A binder for this site on DnaK suppressor protein has to cover exposed hydrophobic side chains while accommodating the charges around them. A helix mixes greasy residues with acidic and basic ones, and the neighboring loop adds more acid. The binder here is a nanobody, numbered sequentially rather than by an antibody scheme. All structures and outcomes are computed, and none has been confirmed by experiment.

Target: MNEIYMEIKEELQLMRKELQERLAKEVMHKYDVEFSQELGYEIKEEIKKKLLLHDIKEDLKDVERALFKMEIDMYGICEETGRLISTKQMKTMPTARTIHEFFYEKVNV

Starting nanobody: EVQLVESGGGLVQAGESLRLSCAASGSDDDLTAVGWYRQPPGKQREGVAAIMRPDITNYAESVKGRFAISKANAKNTVYLQMNSLRPEDTAVYYCKVFFGARSYWGQGTQVTVSS

Predicted structure:
Amino acid sequence: MNEIYMEIKEELQLMRKELQERLAKEVMHKYDVEFSQELGYEIKEEIKKKLLLHDIKEDLKDVERALFKMEIDMYGICEETGRLISTKQMKTMPTARTIHEFFYEKVNV
Amino acid sequence: EVQLVESGGGLVQAGESLRLSCAASGSDDDLTAVGWYRQPPGKQREGVAAIMRPDITNYAESVKGRFAISKANAKNTVYLQMNSLRPEDTAVYYCKVFFGARSYWGQGTQVTVSS
């Protein structure tokens, strides 16, 4: 119905697919790294992998939540204030949950 | 693993009230967003009400002023208070929740309103 929101929905669906593929790929890559024998380097790489997996999972959760808000007809509604976030802002950050995620709002945006 | 338990449906007379509940378990996250849907006999499923916070709700026009959605955060449970029920409110009612990392559908509960 909202043409801008339909475009954002398609973008979110593509992001979801890409994040799911990245998650699957990183799980396989984690297994291969287990056979690396260089001390110290393996520890640093393991930590980087855990952080990347966490970031991918958090991004996927954000995308899934945004798509859910579209399904319940609450997309673009700030979860703290109940006010509508502009379509321009939502285009810029499709997974935003609150107006405060647009950092410059408090600095006279 | 996430589990949803819907309850509160039944048979009532027109003008009476029912309270549906949808309880979620199996995640450390709060139940932060819920939609209630209904499927009348022979019709497509339609949205009824949604909630993200106590003061951030949305209602279908046909139920505004009669239905009230609320959330009990401590129990990860959402309620749909249905007042002044009409025969056209007869449907299977479903909750859909965003809980943890994704959304889930409830199994549905029958509400029948007789004249």

Each design mutates the nanobody and is compared with the reference, the best design so far.

## Design 1

Arg53 in CDR2 hydrogen-bonds to the backbone of target Glu79, and Gly100 in CDR3 grazes target Lys61. What does Arg53Asn + Gly100Glu do?

The pair is predicted to destabilize the complex greatly. No reliable binding geometry emerges. Asparagine may be too short to reach the backbone, or the loop may need glycine's flexibility.

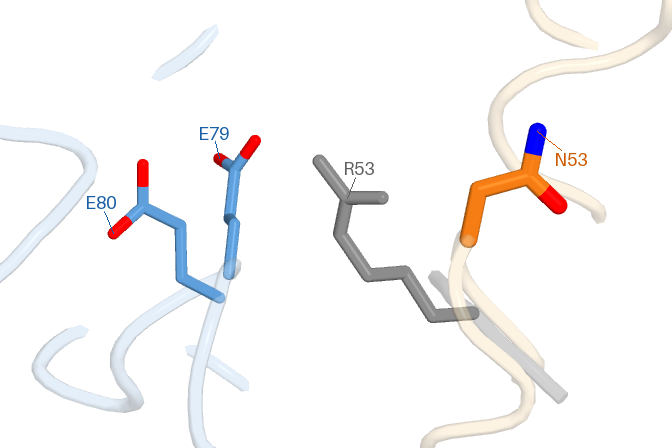
Arg53Asn near target Glu79 and Glu80, with the old side chain gray, the new one orange and target residues blue. Throughout, dashed lines are the polar contacts of just the one model drawn; only those that persist from model to model count as bonds in the text.

## Design 2

Val34 in CDR1 lies at the fringe of target Phe68 and Ile72, and Thr57 in CDR2 brushes target Met74. How does Val34Ile + Thr57Lys fare?

Predicted affinity decreases sharply. The nanobody has no dependable placement, and such faint original contacts do not explain why.

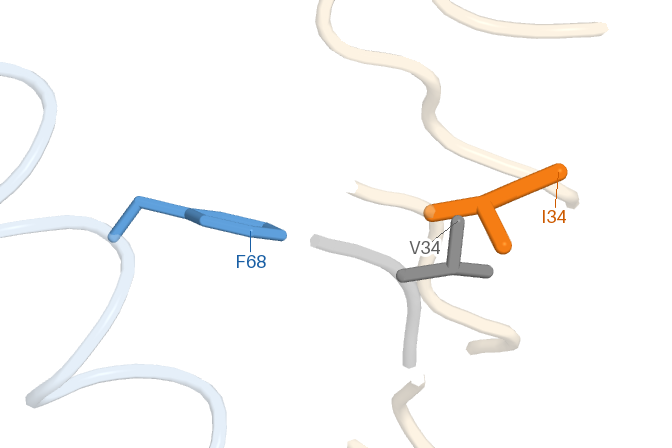
Val34Ile beside target Phe68.

## Design 3

Asp55 in CDR2 makes no lasting contact with the target. Does Asp55Gly matter?

It is predicted to be beneficial and becomes the reference. Gly55 makes no steady contact either, but binder Thr32 now rests against target Arg65, while binder Tyr37 loses its hydrogen bond to the backbone of target Glu71. Glycine may ease the CDR2 turn, or removing a negative charge may suit the acidic target loop.

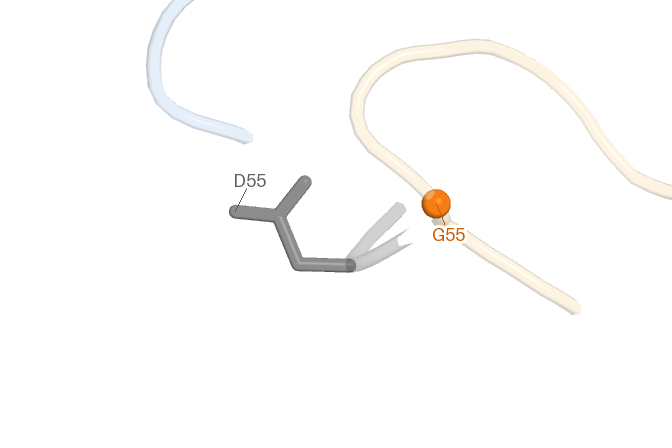
Asp55Gly, with no target residue close enough to draw.

## Design 4

Arg53 now only skims target Glu79, while Ser103 in CDR3 lies against target Phe68. What follows from Arg53Ser + Ser103Ala?

This design is expected to reduce affinity greatly. Its position on the target is uncertain. It shares the loss of Arg53 with design 1, which casts suspicion on that change, although neither design isolates it.

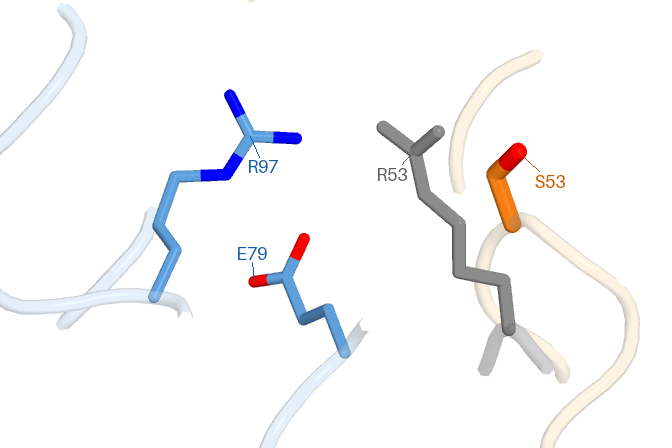
Arg53Ser near target Glu79 and Arg97.

## Design 5

Ala101 in CDR3 is just within reach of target Lys61 and Glu64, and Ser103 contacts target Phe68. What is the effect of Ala101Ser + Ser103Thr?

The pair is predicted to stabilize the complex and is carried forward with Gly55. Ser101 settles against Lys61 and Thr103 keeps the Phe68 contact, though binder Thr32 no longer leans on target Arg65. A hydroxyl may suit the lysine, and an added methyl the aromatic ring, but neither mutation can take the credit alone.

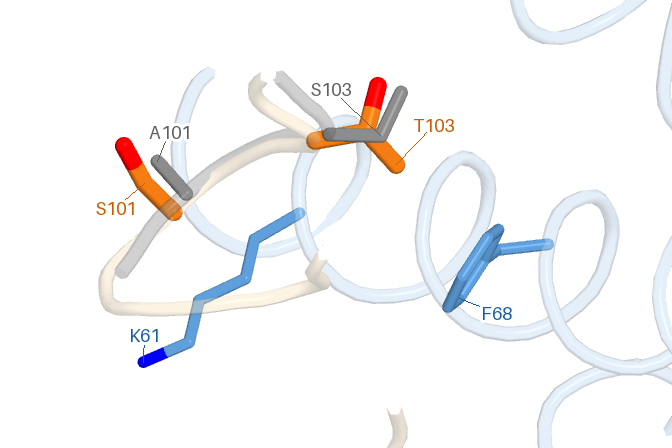
Ala101Ser + Ser103Thr with target Lys61 and Phe68.

## Design 6

Met52 in CDR2 nestles among target Lys69, Met74, Ile77 and Glu79. Phe98 in CDR3 covers target Lys61, Glu64, Arg65 and Phe68. How does Met52Val + Phe98Glu compare?

A large drop in affinity is predicted. No trustworthy arrangement is found. Valine lacks methionine's reach and glutamate replaces a broad nonpolar face with a charge, so either could be responsible.

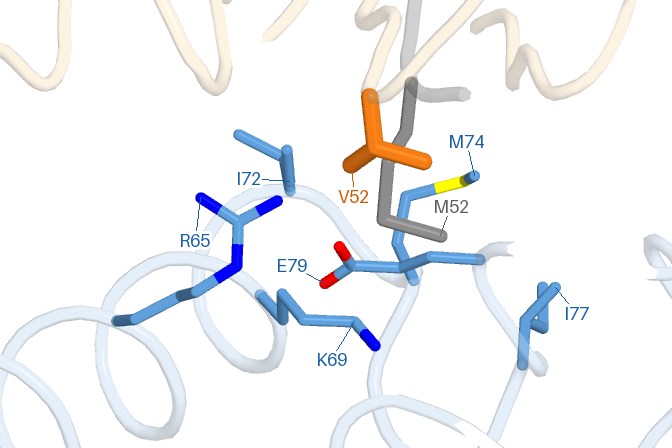
Met52Val among target Lys69, Met74, Ile77 and Glu79.

## Design 7

Ala33 in CDR1 sits against target Phe68. What happens with Ala33Asp?

The mutation is predicted to be strongly deleterious. Asp33 still meets Phe68 but comes close to target Glu79, and binder Pro54 loses contact with target Gly82. Repulsion between the acids, plus the cost of sheltering a charge beside a ring, probably accounts for the loss.

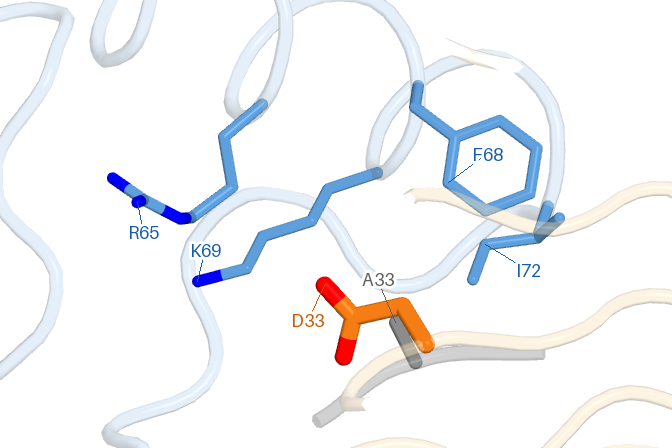
Ala33Asp near target Arg65, Phe68, Lys69 and Ile72.

## Design 8

Met52 occupies the space between target Lys69, Met74, Ile77 and Glu79. What does Met52Phe do there?

It is expected to reduce affinity severely. The binding geometry becomes unreliable. Both side chains are hydrophobic, so shape is the likely issue: flexible methionine may thread where a rigid ring cannot.

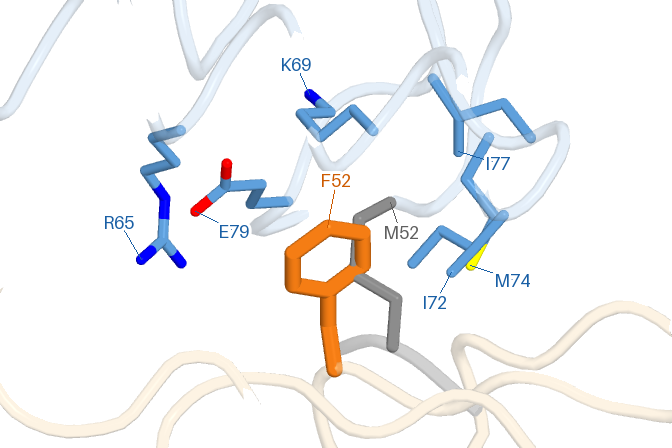
Met52Phe among target Lys69, Met74, Ile77 and Glu79.

## Design 9

Phe98 spans target Lys61, Glu64, Arg65 and Phe68. How does the complex respond to Phe98Leu?

Predicted affinity falls steeply. Leu98 retains Arg65 and Phe68 but misses Lys61 and Glu64. Binder Thr32 gains contact with target Glu79, but binder Asp29 loses its salt bridge to Lys61, Ala33 leaves Phe68, and Met52 leaves target Lys69. The broad ring appears to seat the nanobody along the helix in a way leucine cannot.

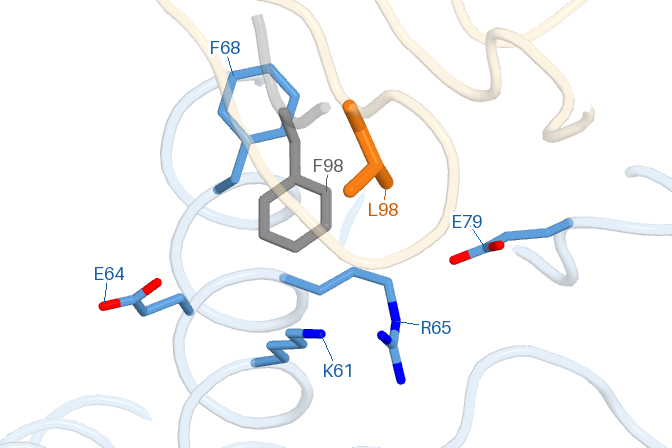
Phe98Leu with target Lys61, Glu64, Arg65, Phe68 and Glu79.

## Design 10

Gly35, at the end of CDR1, lightly touches target Phe68 and Ile72, and Ser101 rests on target Lys61. What comes of Gly35Tyr + Ser101Tyr?

Together they are predicted to destabilize the complex greatly. No convincing placement remains. Either bulky ring could crowd a space that previously held a very small residue.

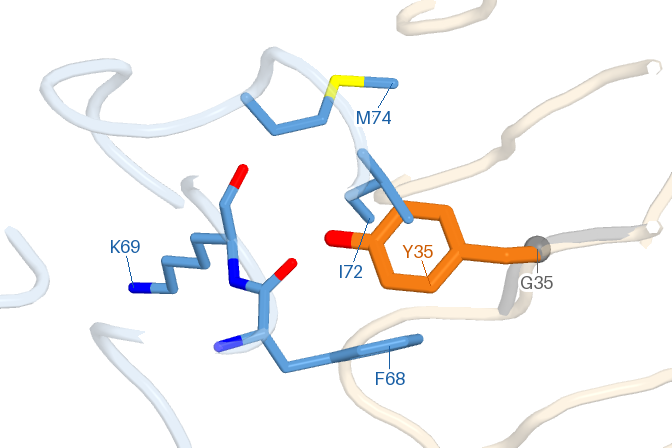
Gly35Tyr, overlaid on the earlier design's pose, near target Phe68, Lys69, Ile72 and Met74.

## Design 11

Thr32 in CDR1 grazes target Glu79 and Arg97. Lys96 in CDR3 lies along target Phe68 and forms a salt bridge with target Glu71. Where does Thr32Asn + Lys96Tyr lead?

The result is predicted to be highly deleterious. The nanobody shifts, bringing Asn32 to target Glu79 and Glu80, and Tyr96 to target Ile72. Binder Tyr37 and Arg45 move onto Phe68 as Ala33 leaves it. Both salt bridges, to Glu71 and Lys61, disappear, as does a hydrogen bond that Tyr37 makes to Glu71 in the reference. The new packing apparently cannot replace these polar anchors.

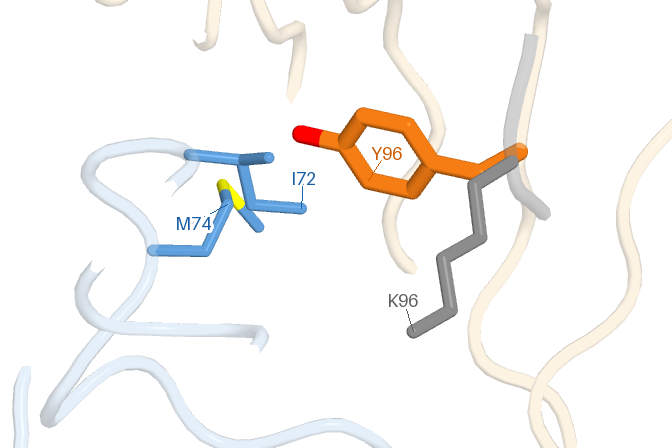
Lys96Tyr near target Ile72 and Met74, with the old binder overlaid on the new pose.

## Design 12

Asp29 in CDR1 forms a salt bridge with target Lys61. What does Asp29Ser change?

Predicted affinity decreases greatly. Ser29 has no persistent target contact, and the rest of the interface is essentially unchanged, which points to the missing charge pair.

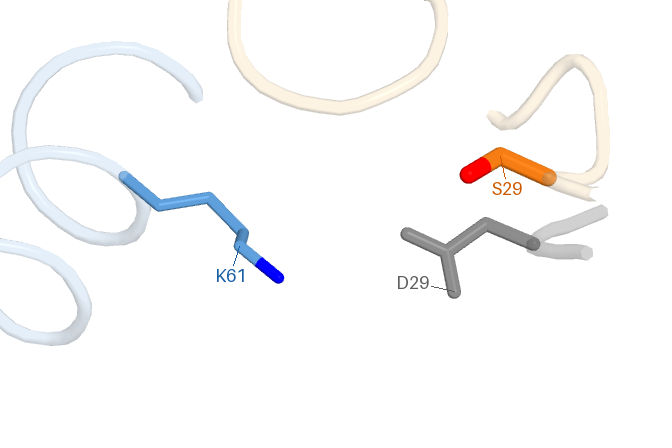
Asp29Ser near target Lys61.

## Design 13

Arg53 now lies against target Glu79, close to the like charge of target Arg97, and Gly100 brushes target Lys61. How does Arg53Asn + Gly100Ile perform?

It is expected to reduce affinity substantially. The complex has no well-defined arrangement. Any relief of repulsion seems outweighed by losing arginine's reach toward Glu79, glycine's flexibility, or both.

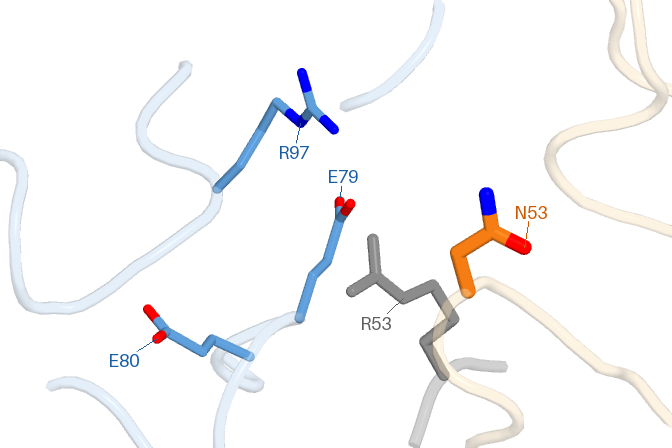
Arg53Asn near target Glu79, Glu80 and Arg97.

## Design 14

Phe98 covers target Phe68 and the charged Lys61, Glu64 and Arg65. What is the outcome of Phe98Arg?

Strong destabilization of the complex is predicted. No dependable binding mode appears. Arginine could pair with Glu64, but it would also face basic neighbors and, like leucine, lacks the aromatic ring.

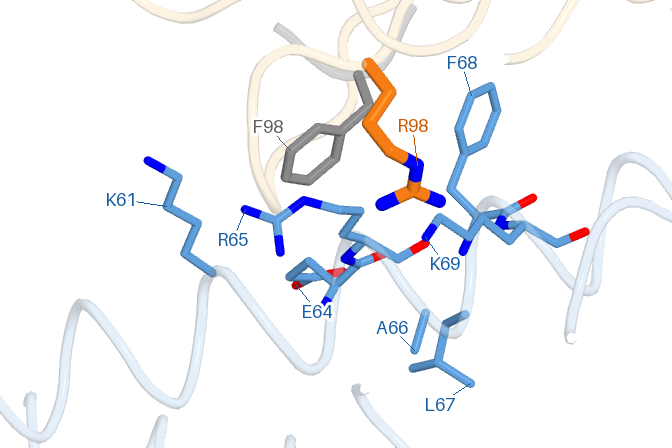
Phe98Arg, overlaid on the earlier design's pose, near target Lys61, Glu64, Arg65 and Phe68.

## Design 15

Asp29 pairs with the charge of target Lys61. What about Asp29Tyr?

This mutation is predicted to be strongly deleterious. Tyr29 finds no steady partner. Binder Pro54 also loses target Glu79 and Gly82, and binder Ile56 loses target Met74. With both a small and a large neutral replacement faring poorly, negative charge is probably what counts.

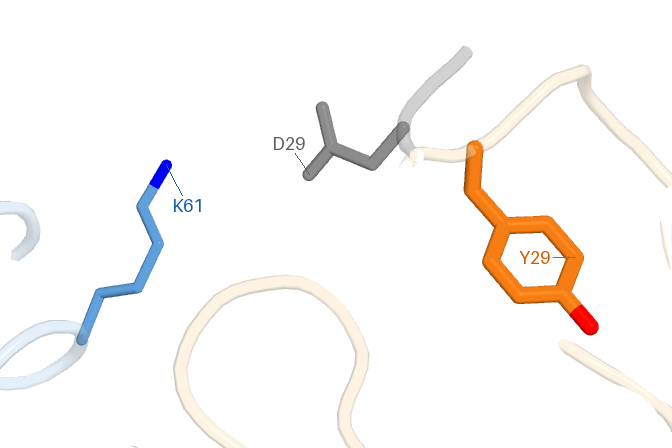
Asp29Tyr near target Lys61.

## Design 16

Lys96 contacts target Phe68 and bridges to target Glu71, while Phe98 lies across the helix from target Lys61 to Phe68. What results from Lys96Arg + Phe98Asp?

Predicted affinity decreases sharply. The nanobody cannot be placed with confidence. Arginine preserves the charge at 96, so earlier results make the lost ring the likelier cause, though this pair cannot establish that.

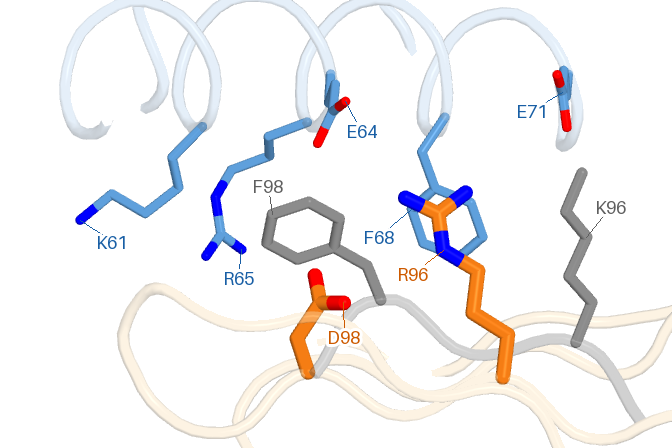
Lys96Arg + Phe98Asp with target Lys61, Glu64, Arg65, Phe68 and Glu71.

## What the target wants

The best design overall is design 5, which carries Asp55Gly + Ala101Ser + Ser103Thr. It is expected to enhance affinity greatly relative to the start, although its modelled interface is only moderately certain.

Final nanobody: EVQLVESGGGLVQAGESLRLSCAASGSDDDLTAVGWYRQPPGKQREGVAAIMRPGITNYAESVKGRFAISKANAKNTVYLQMNSLRPEDTAVYYCKVFFGSRTYWGQGTQVTVSS

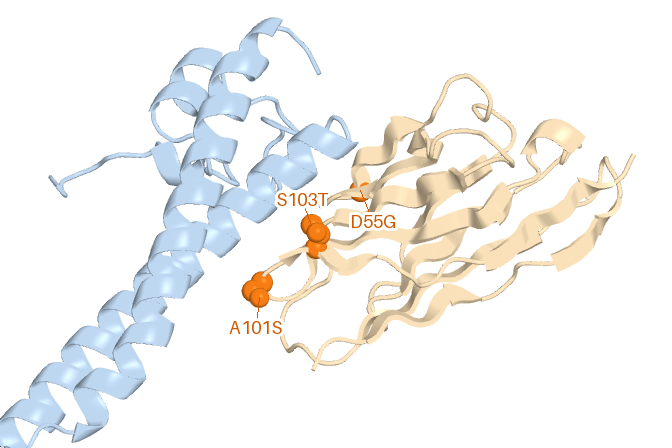
The final complex, with the target pale blue, the binder pale orange and side chains that differ from the start as orange spheres.

The predictions favor a nonpolar center flanked by complementary charges. Target Phe68 is surrounded by binder Ala33, Lys96, Phe98 and Thr103, with a broad aromatic ring preferred at 98 and a small, uncharged side chain at 33. Flexible, hydrophobic Met52 reaches target Met74 and Ile77, while binder Pro54 and Ile56 cover the adjoining loop.

On the flanks, the predictions favor an acid at binder position 29 for target Lys61. Binder Lys96 and Tyr37 engage target Glu71, and binder Arg53 meets target Glu79. Lys96 and Arg53 look worth keeping, though neither was mutated alone. The predicted gains come from modest changes at the edges: glycine at 55, and small hydroxyl side chains at 101 and 103 together.

The predictions argue against charge or a smaller aliphatic group at 98, a rigid ring at 52, an acid at 33 and a neutral residue at 29. Added bulk at 35, 100 or 101 is also suspect, on the weaker evidence of paired mutations.